Scientist: A lone methionine sits in a loop between helices at this site on a helix-turn-helix transcriptional regulator from an unclassified Bradyrhizobium. The binder is an antibody Fv.

The target sequence: MPKSASIKKPRSTTETDAKIGRRIRMRRLELGMSQTDLANAVGVTFQQIQKYEKGINGIRGSRLAAIAAALQVDLPFLFAAKDAAPDDTVVDKFITSPEGVRIAKAFAQIPESTRATIVKLAEALANENWGLQ

The starting Fv: VH: QITLKESGPTLVKPTQTLTLTCTFSGFSLSDPAVTVSWIRQPPGKALEWLALIWSTGNQYNNPSLKSRLTVTKDTSKNQVVLTMTNMDPVDTATYYCARTVSAYTFDYWGQGTLVTVSS VL: DIQMTQSPSSLSTSVGDRVTITCRASQGIRRYLAWYQQKPGKAPKLLIYEASRLQSGVASRFSGSGSGTDFTFTISSLQPEDVATYFCQQSYRRPFTFGQGTKLEIK

The two are predicted to dock like this:
Amino acid sequence: MPKSASIKKPRSTTETDAKIGRRIRMRRLELGMSQTDLANAVGVTFQQIQKYEKGINGIRGSRLAAIAAALQVDLPFLFAAKDAAPDDTVVDKFITSPEGVRIAKAFAQIPESTRATIVKLAEALANENWGLQ
Amino acid sequence: QITLKESGPTLVKPTQTLTLTCTFSGFSLSDPAVTVSWIRQPPGKALEWLALIWSTGNQYNNPSLKSRLTVTKDTSKNQVVLTMTNMDPVDTATYYCARTVSAYTFDYWGQGTLVTVSS
Amino acid sequence: DIQMTQSPSSLSTSVGDRVTITCRASQGIRRYLAWYQQKPGKAPKLLIYEASRLQSGVASRFSGSGSGTDFTFTISSLQPEDVATYFCQQSYRRPFTFGQGTKLEIK
Repeated sequence: MPKSASIKKPRSTTETDAKIGRRIRMRRLELGMSQTDLANAVGVTFQQIQKYEKGINGIRGSRLAAIAAALQVDLPFLFAAKDAAPDDTVVDKFITSPEGVRIAKAFAQIPESTRATIVKLAEALANENWGLQ
Repeated sequence: QITLKESGPTLVKPTQTLTLTCTFSGFSLSDPAVTVSWIRQPPGKALEWLALIWSTGNQYNNPSLKSRLTVTKDTSKNQVVLTMTNMDPVDTATYYCARTVSAYTFDYWGQGTLVTVSS
Repeated sequence: DIQMTQSPSSLSTSVGDRVTITCRASQGIRRYLAWYQQKPGKAPKLLIYEASRLQSGVASRFSGSGSGTDFTFTISSLQPEDVATYFCQQSYRRPFTFGQGTKLEIK
């Protein structure tokens, strides 16, 4: 029987890596590029592109820059959910988060007057001094 | 300052091979953020994107012309070379080279060179 | 290939007038749209990218709007030096394609 081992080896996989991978794949497909096409553009193997798109491997900054160039996008595009304007980044992160999805689903099921009250409360709380200014 | 300039023959006979050189300054194709494209404009017609070359030296060609086009680079000379085989009178156009930097667009263009294909 | 259709093909108007040029894509291109100016005998010059972003060093009288398939380029107050041909270009999908241009003249 193989011996059980406690191994703490990070796979460089995070929610951020998964989002970057999905944006790489989305933009590559929009452009009409195969994984091999992108690999050839940036000088890696197509298997490495496949791993990046699945969020399995983290991507170093210099390679991420080469990928952004090959996809003809700005580097910030790869960190955002879509091609949102810079001032939309906070909203995009929220609406794609587990909390954002849960709130959106709940919000859709309540009366408009109650929605207005929740918005007022959220805005009031956002205007409070949380000591982080 | 960023500049690009196209050079090569202005008259080519049908079936001959066209070779154009783009010489540029103010940037390097060794920068992975930079690509160079070739674009042409037939007289009185829309611009047509032909091909690009990556910092890796790999190219992507417009599928309608794929087998006729070769793009190569010489990074030390700041040059990109377009070769287009089997020229035909319909290929008469002004040929431009242009740069992009991760922004969907061609931010600097050469002045263009008119290439006429006729007997 | 994505076809880009510009309207009008030519336009003649007066200094100080508002100019509007439209561009339609044959399929959705989100905001991957640029506008260029080309004066006679000169290279194209980038004015607008990402549908509405003004390129550095370009006068604020130039603007763009739209997303998806329908795009608008505007000069808020026409100046004599704006006489040129204007092109849209999509960068959504290879091969990248251009509109046929709008020739702008002053009466």

Colleague: The structures and effects on binding are all a model's predictions, plausible perhaps, but unmeasured. H: and L: mark the binder's heavy and light chains, each numbered sequentially, and target residues have no prefix. The template is the best design so far.

Scientist: What does H:T56V + H:Y104Q do, in CDR-H2 and CDR-H3?

Colleague: Predicted affinity is far lower, and the Fv cannot be placed reliably. In the template, H:Thr56 hydrogen-bonds to the backbone of Asn40 and Ala41, while H:Tyr104 rests against Gln72. Valine has threonine's shape without its hydroxyl, and glutamine lacks the ring, so either loss could matter.

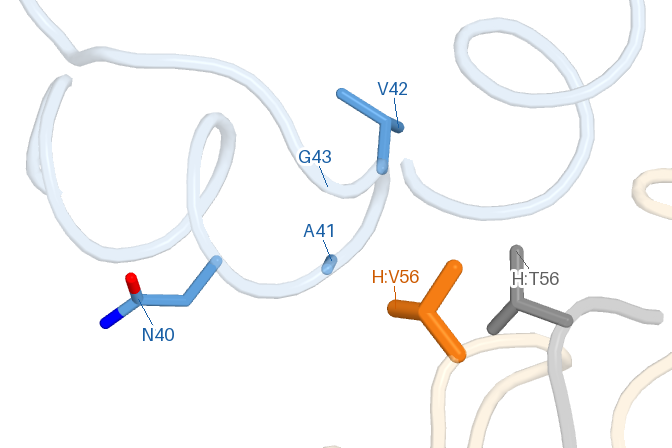
H:T56V beside Asn40, Ala41 and Val42, with the old side chain gray, the new one orange and target residues blue. Dashes in these pictures mark polar contacts in a single prediction; a bond that most other predictions lack is treated as absent in the text.

Scientist: And L:R93S + L:F96R, both in CDR-L3?

Colleague: They give much lower predicted affinity, with no dependable pose. L:Arg93 bonds to the backbone of Leu29 and Glu30, and L:Phe96 covers Leu31 and Gln72. Serine may be too short, and the new arginine would put a charge against a hydrophobic leucine.

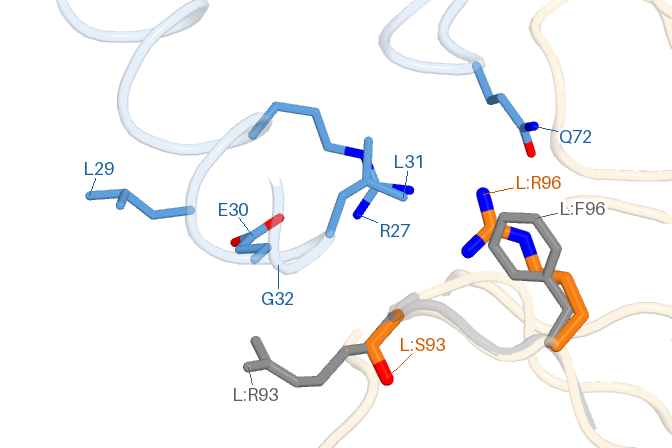
L:R93S + L:F96R on the template's pose, with Leu29, Glu30, Leu31 and Gln72.

Scientist: How about H:N58L + L:R31T + L:R94A, across CDR-H2, CDR-L1 and CDR-L3?

Colleague: Predicted affinity drops sharply, and the new contacts are uncertain. Leucine cannot reproduce the hydrogen bond from H:Asn58 to the Asn40 backbone, nor alanine the salt bridge from L:Arg94 to Asp37. Alanine also offers Met33 less surface. L:Arg31 only grazes Ala85, making it a weaker suspect.

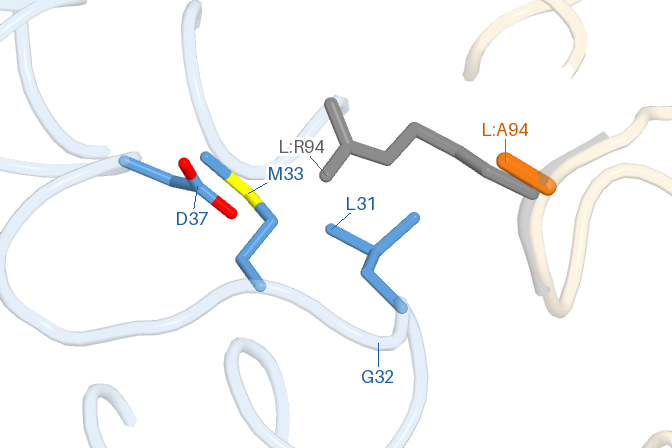
L:R94A on the template's pose, near Leu31, Met33 and Asp37.

Scientist: What comes of H:P32S + L:Y32L + L:F96Y, in CDR-H1, CDR-L1 and CDR-L3?

Colleague: Far lower predicted affinity, without a settled binding mode. The template sets H:Pro32 against Ala66, L:Tyr32 against Arg27 and L:Phe96 against Leu31. Leucine loses the aromatic face that suits arginine, while the other substitutions bring hydroxyls to nonpolar contacts. Their effects cannot be separated.

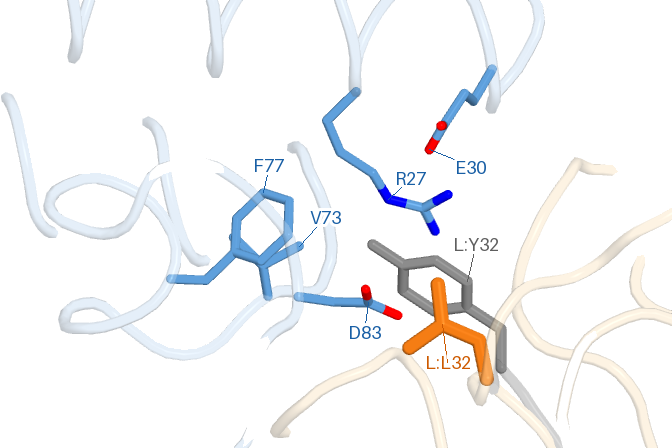
L:Y32L on the template's pose, with Arg27, Glu30 and Val73.

Scientist: What about H:N58W + H:Y60F, within CDR-H2?

Colleague: Predicted affinity is higher, and this variant becomes the template. H:Trp58 still lies against Asn40 but hydrogen-bonds to Asp37 instead. H:Tyr60 has no consistent contact, whereas H:Phe60 meets Met33, a natural partner for a nonpolar ring. Elsewhere, the H:Ala103 backbone bonds to Gln72 and H:Tyr104 reaches Leu31. Either substitution could be responsible.

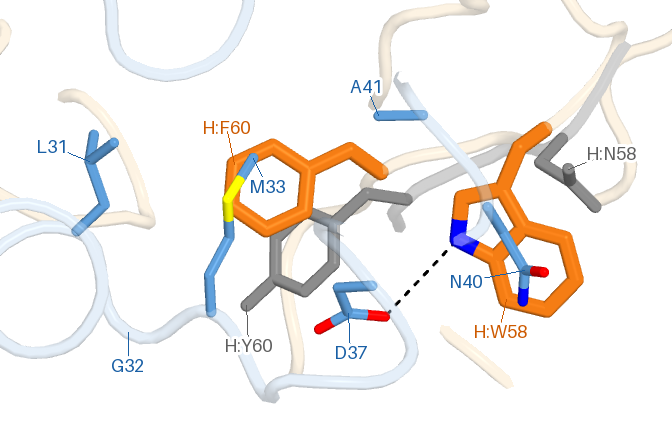
H:N58W + H:Y60F near Met33, Asp37 and Asn40, with the old binder laid onto the new pose.

Scientist: Then H:W58I + L:Q27R, the latter in CDR-L1?

Colleague: This pair has much lower predicted affinity and no trustworthy placement. Isoleucine cannot donate tryptophan's hydrogen bond to Asp37. Since L:Gln27 has no regular partner, I suspect the heavy-chain change, which echoes the earlier leucine there.

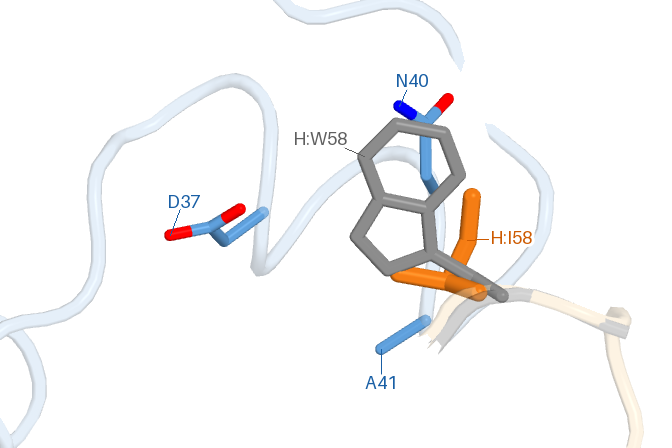
H:W58I on the template's pose, beside Asp37, Asn40 and Ala41.

Scientist: How does H:T100Q + H:S102D fare in CDR-H3?

Colleague: Predicted affinity is far lower. H:Gln100 hydrogen-bonds to Gln72, which threonine only brushes, but H:Asp102 loses serine's backbone bond to that residue. The H:Ala103 bond goes too, as do the contacts of H:Phe60 with Met33 and H:Tyr104 with Leu31. New contacts with Ala66, Ala70 and Val73 apparently fail to compensate.

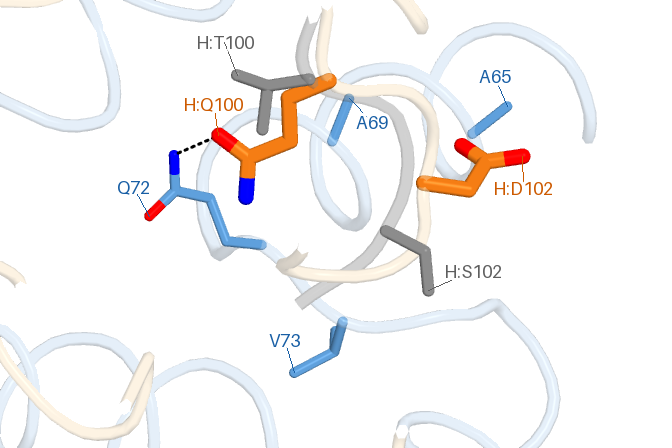
H:T100Q + H:S102D near Ala69, Gln72 and Val73, with the old binder laid onto the new pose.

Scientist: And H:P32Y + H:T56I + L:Y32Q?

Colleague: Predicted affinity falls steeply, leaving the pose unresolved. Isoleucine lacks the hydroxyl that H:Thr56 offers the target backbone, and glutamine removes the L:Tyr32 side chain that both leans on and bonds to Arg27. H:Pro32 only skims Ala69, though replacing proline could alter its loop.

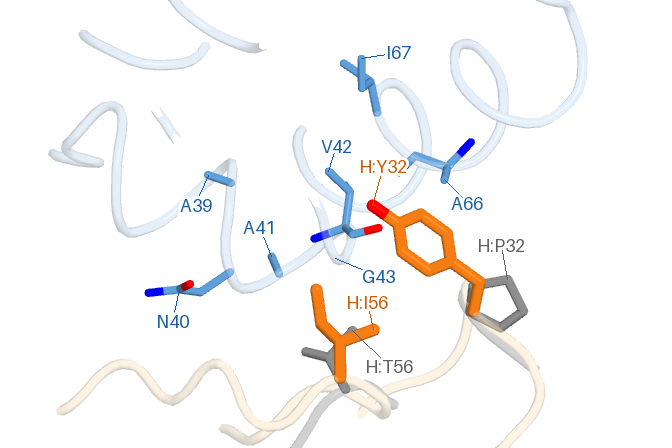
H:P32Y + H:T56I on the template's pose, with Asn40, Ala41, Val42 and Ala66.

Scientist: What happens with H:P32E + L:Y32R + L:Y92F, which extends into CDR-L3?

Colleague: The variant is much lower in predicted affinity, with no clear docking. Arginine in place of L:Tyr32 would face Arg27 and may repel it. Glutamate brings a charge near Ala69, and phenylalanine cannot keep the hydrogen bond from L:Tyr92 to Glu30.

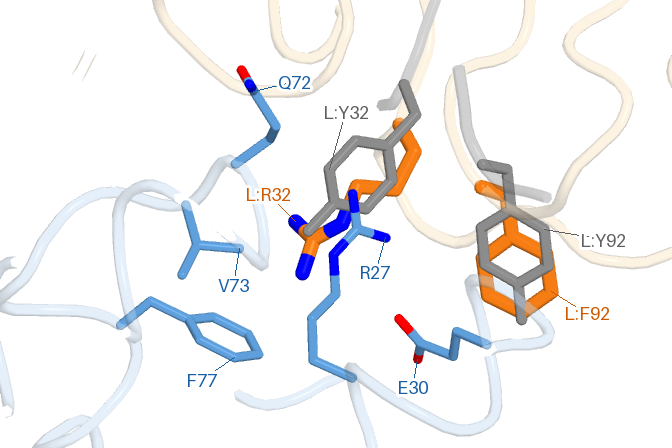
L:Y32R + L:Y92F with Arg27, Glu30 and Gln72.

Scientist: What of H:W58N + L:Y92F, which restores the original asparagine?

Colleague: Predicted affinity rises, making this the template. H:Asn58 regains the Asn40 backbone, while L:Phe92 keeps its backbone bond to Arg27 and its packing against Glu30. The side-chain bonds from these positions to Asp37 and Glu30 therefore look dispensable.

The pose shifts, bringing H:Phe60 against Asp37, and L:Tyr32 and L:Ser91 to Gln72, while H:Ala103 loses its bond and H:Thr56 leaves Ala41. The gain may lie in that rearrangement. It also suggests that L:Y92F is not the previous variant's main problem.

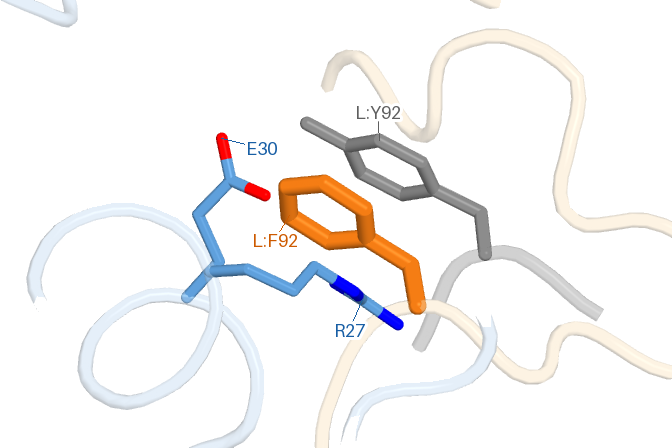
L:Y92F beside Arg27 and Glu30.

Scientist: How does H:T56V + H:Y104Q behave on this template?

Colleague: Again predicted affinity is far lower, and no convincing pose emerges. Here H:Thr56 bonds to the Asn40 backbone, while H:Tyr104 lies against Leu31 and Gln72 and bonds to the Ala70 backbone. Valine cannot make threonine's bond, and glutamine probably cannot match tyrosine's reach and broad surface.

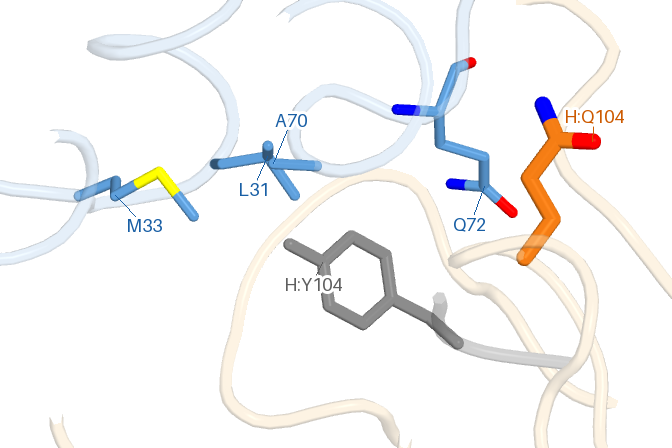
H:Y104Q on the template's pose, with Leu31, Ala70 and Gln72.

Scientist: And H:S55F + H:T100S + L:R94L, across CDR-H2, CDR-H3 and CDR-L3?

Colleague: Together they give higher predicted affinity and are carried forward as the template. Unlike serine, H:Phe55 finds a hydrophobic patch at Val42 and Ala66. L:Leu94 gives up the Asp37 salt bridge and a bond to Gly32, but keeps the backbone bond with Leu31 and settles against Met33. Neither H:Thr100 nor H:Ser100 makes lasting contact.

As the pose moves, H:Phe60 leaves Met33 and L:Ser91 loses its bond to Arg27, while H:Thr56 meets Val42. Added nonpolar packing plausibly outweighs the losses, though no substitution is tested alone.

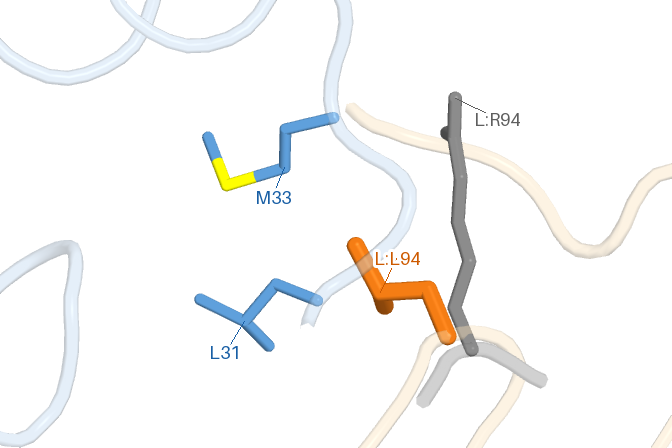
L:R94L beside Leu31 and Met33, with the old binder laid onto the new pose.

Scientist: What does H:W54T + H:S102A do, in CDR-H2 and CDR-H3?

Colleague: It lowers predicted affinity greatly. H:Trp54 spans Met33, Asn40 and Ala41, whereas threonine hardly reaches Ala41, and H:Asn58 loses its Asn40 bond. H:Ala102 trades serine's Ala69 contact for a backbone bond to Gln72, and H:Phe60 returns to Met33, but such gains seemingly cannot replace the large indole ring.

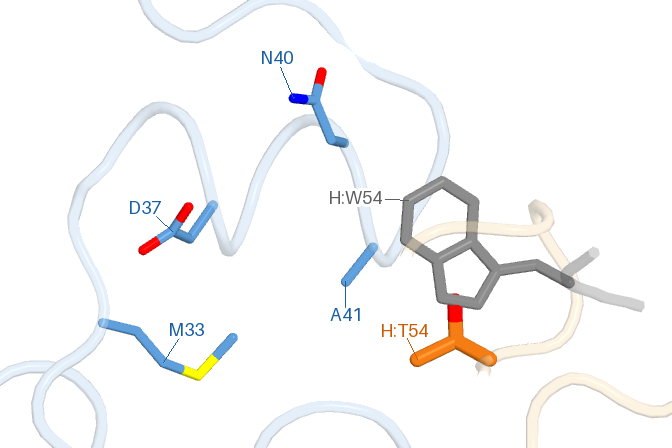
H:W54T with Met33, Asp37, Asn40 and Ala41.

Scientist: How about H:Y104T + L:R30H + L:R93I?

Colleague: Predicted affinity is much lower, and the arrangement is uncertain. Threonine is probably too small to cover Leu31, Ala70 and Gln72 as tyrosine does. In CDR-L1, a mostly neutral histidine might ease repulsion from Arg27 but would forfeit the salt bridge from L:Arg30 to Glu30. Isoleucine cannot copy the L:Arg93 bonds to the target backbone.

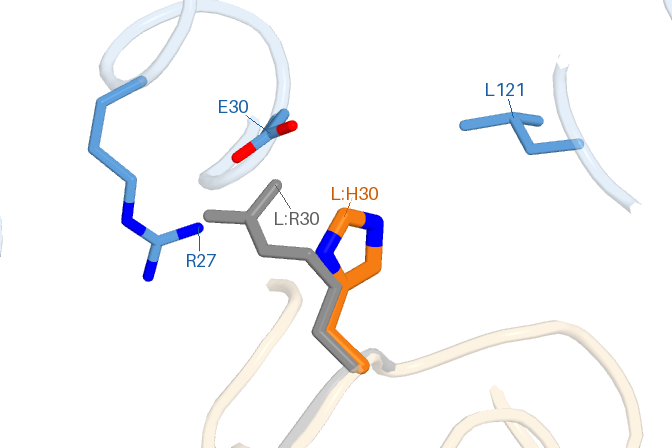
L:R30H on the template's pose, near Arg27 and Glu30.

Scientist: And H:T56K + H:Y104A + L:Y32D?

Colleague: That variant has far lower predicted affinity and no reliable pose. Lysine may fit poorly where threonine meets Asn40 and Val42, and both tyrosines that contact Gln72 disappear. Aspartate could in principle attract Arg27, but any such benefit does not rescue the combination.

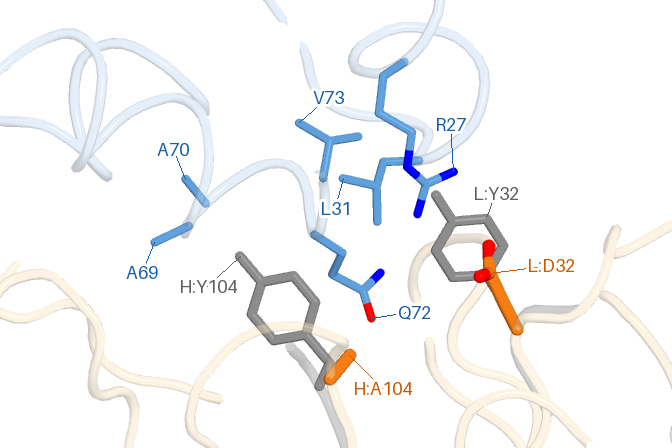
H:Y104A + L:Y32D on the template's pose, with Arg27, Leu31, Ala70 and Gln72.

Scientist: Which design comes out best overall?

Colleague: The one carrying H:S55F + H:Y60F + H:T100S + L:Y92F + L:R94L. Its predicted affinity is far higher than the starting Fv's, and its interface is modelled with confidence.

Its sequence: VH: QITLKESGPTLVKPTQTLTLTCTFSGFSLSDPAVTVSWIRQPPGKALEWLALIWFTGNQFNNPSLKSRLTVTKDTSKNQVVLTMTNMDPVDTATYYCARSVSAYTFDYWGQGTLVTVSS VL: DIQMTQSPSSLSTSVGDRVTITCRASQGIRRYLAWYQQKPGKAPKLLIYEASRLQSGVASRFSGSGSGTDFTFTISSLQPEDVATYFCQQSFRLPFTFGQGTKLEIK

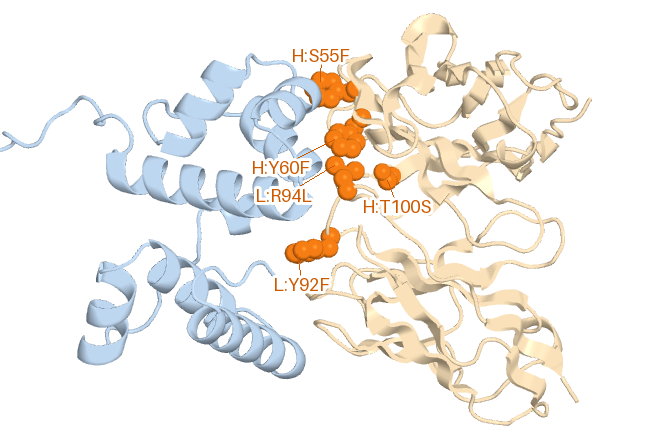
The final complex, with the target pale blue, the binder pale orange and side chains that differ from the start as orange spheres.

Scientist: So what does this target want from a binder?

Colleague: The predictions favor hydrophobic packing combined with hydrogen bonds to the target's backbone. That means large rings at H:Trp54 and H:Phe55 for Met33, Ala41, Val42 and Ala66, and nonpolar L:Leu94 and L:Phe96 for Met33 and Leu31. H:Phe60 and L:Phe92 manage without hydroxyls.

They also favor small polar H:Thr56 and H:Asn58 at the Asn40 backbone, L:Arg30 and L:Arg93 around Glu30, and H:Tyr104 and L:Tyr32 around Gln72, where each tyrosine supplies both packing and hydrogen bonding.

They argue against shrinking those aromatics, making the backbone-binding side chains aliphatic, or putting charges at L:Tyr32 or L:Phe96. Because every variant combines substitutions, each single-position preference remains an inference.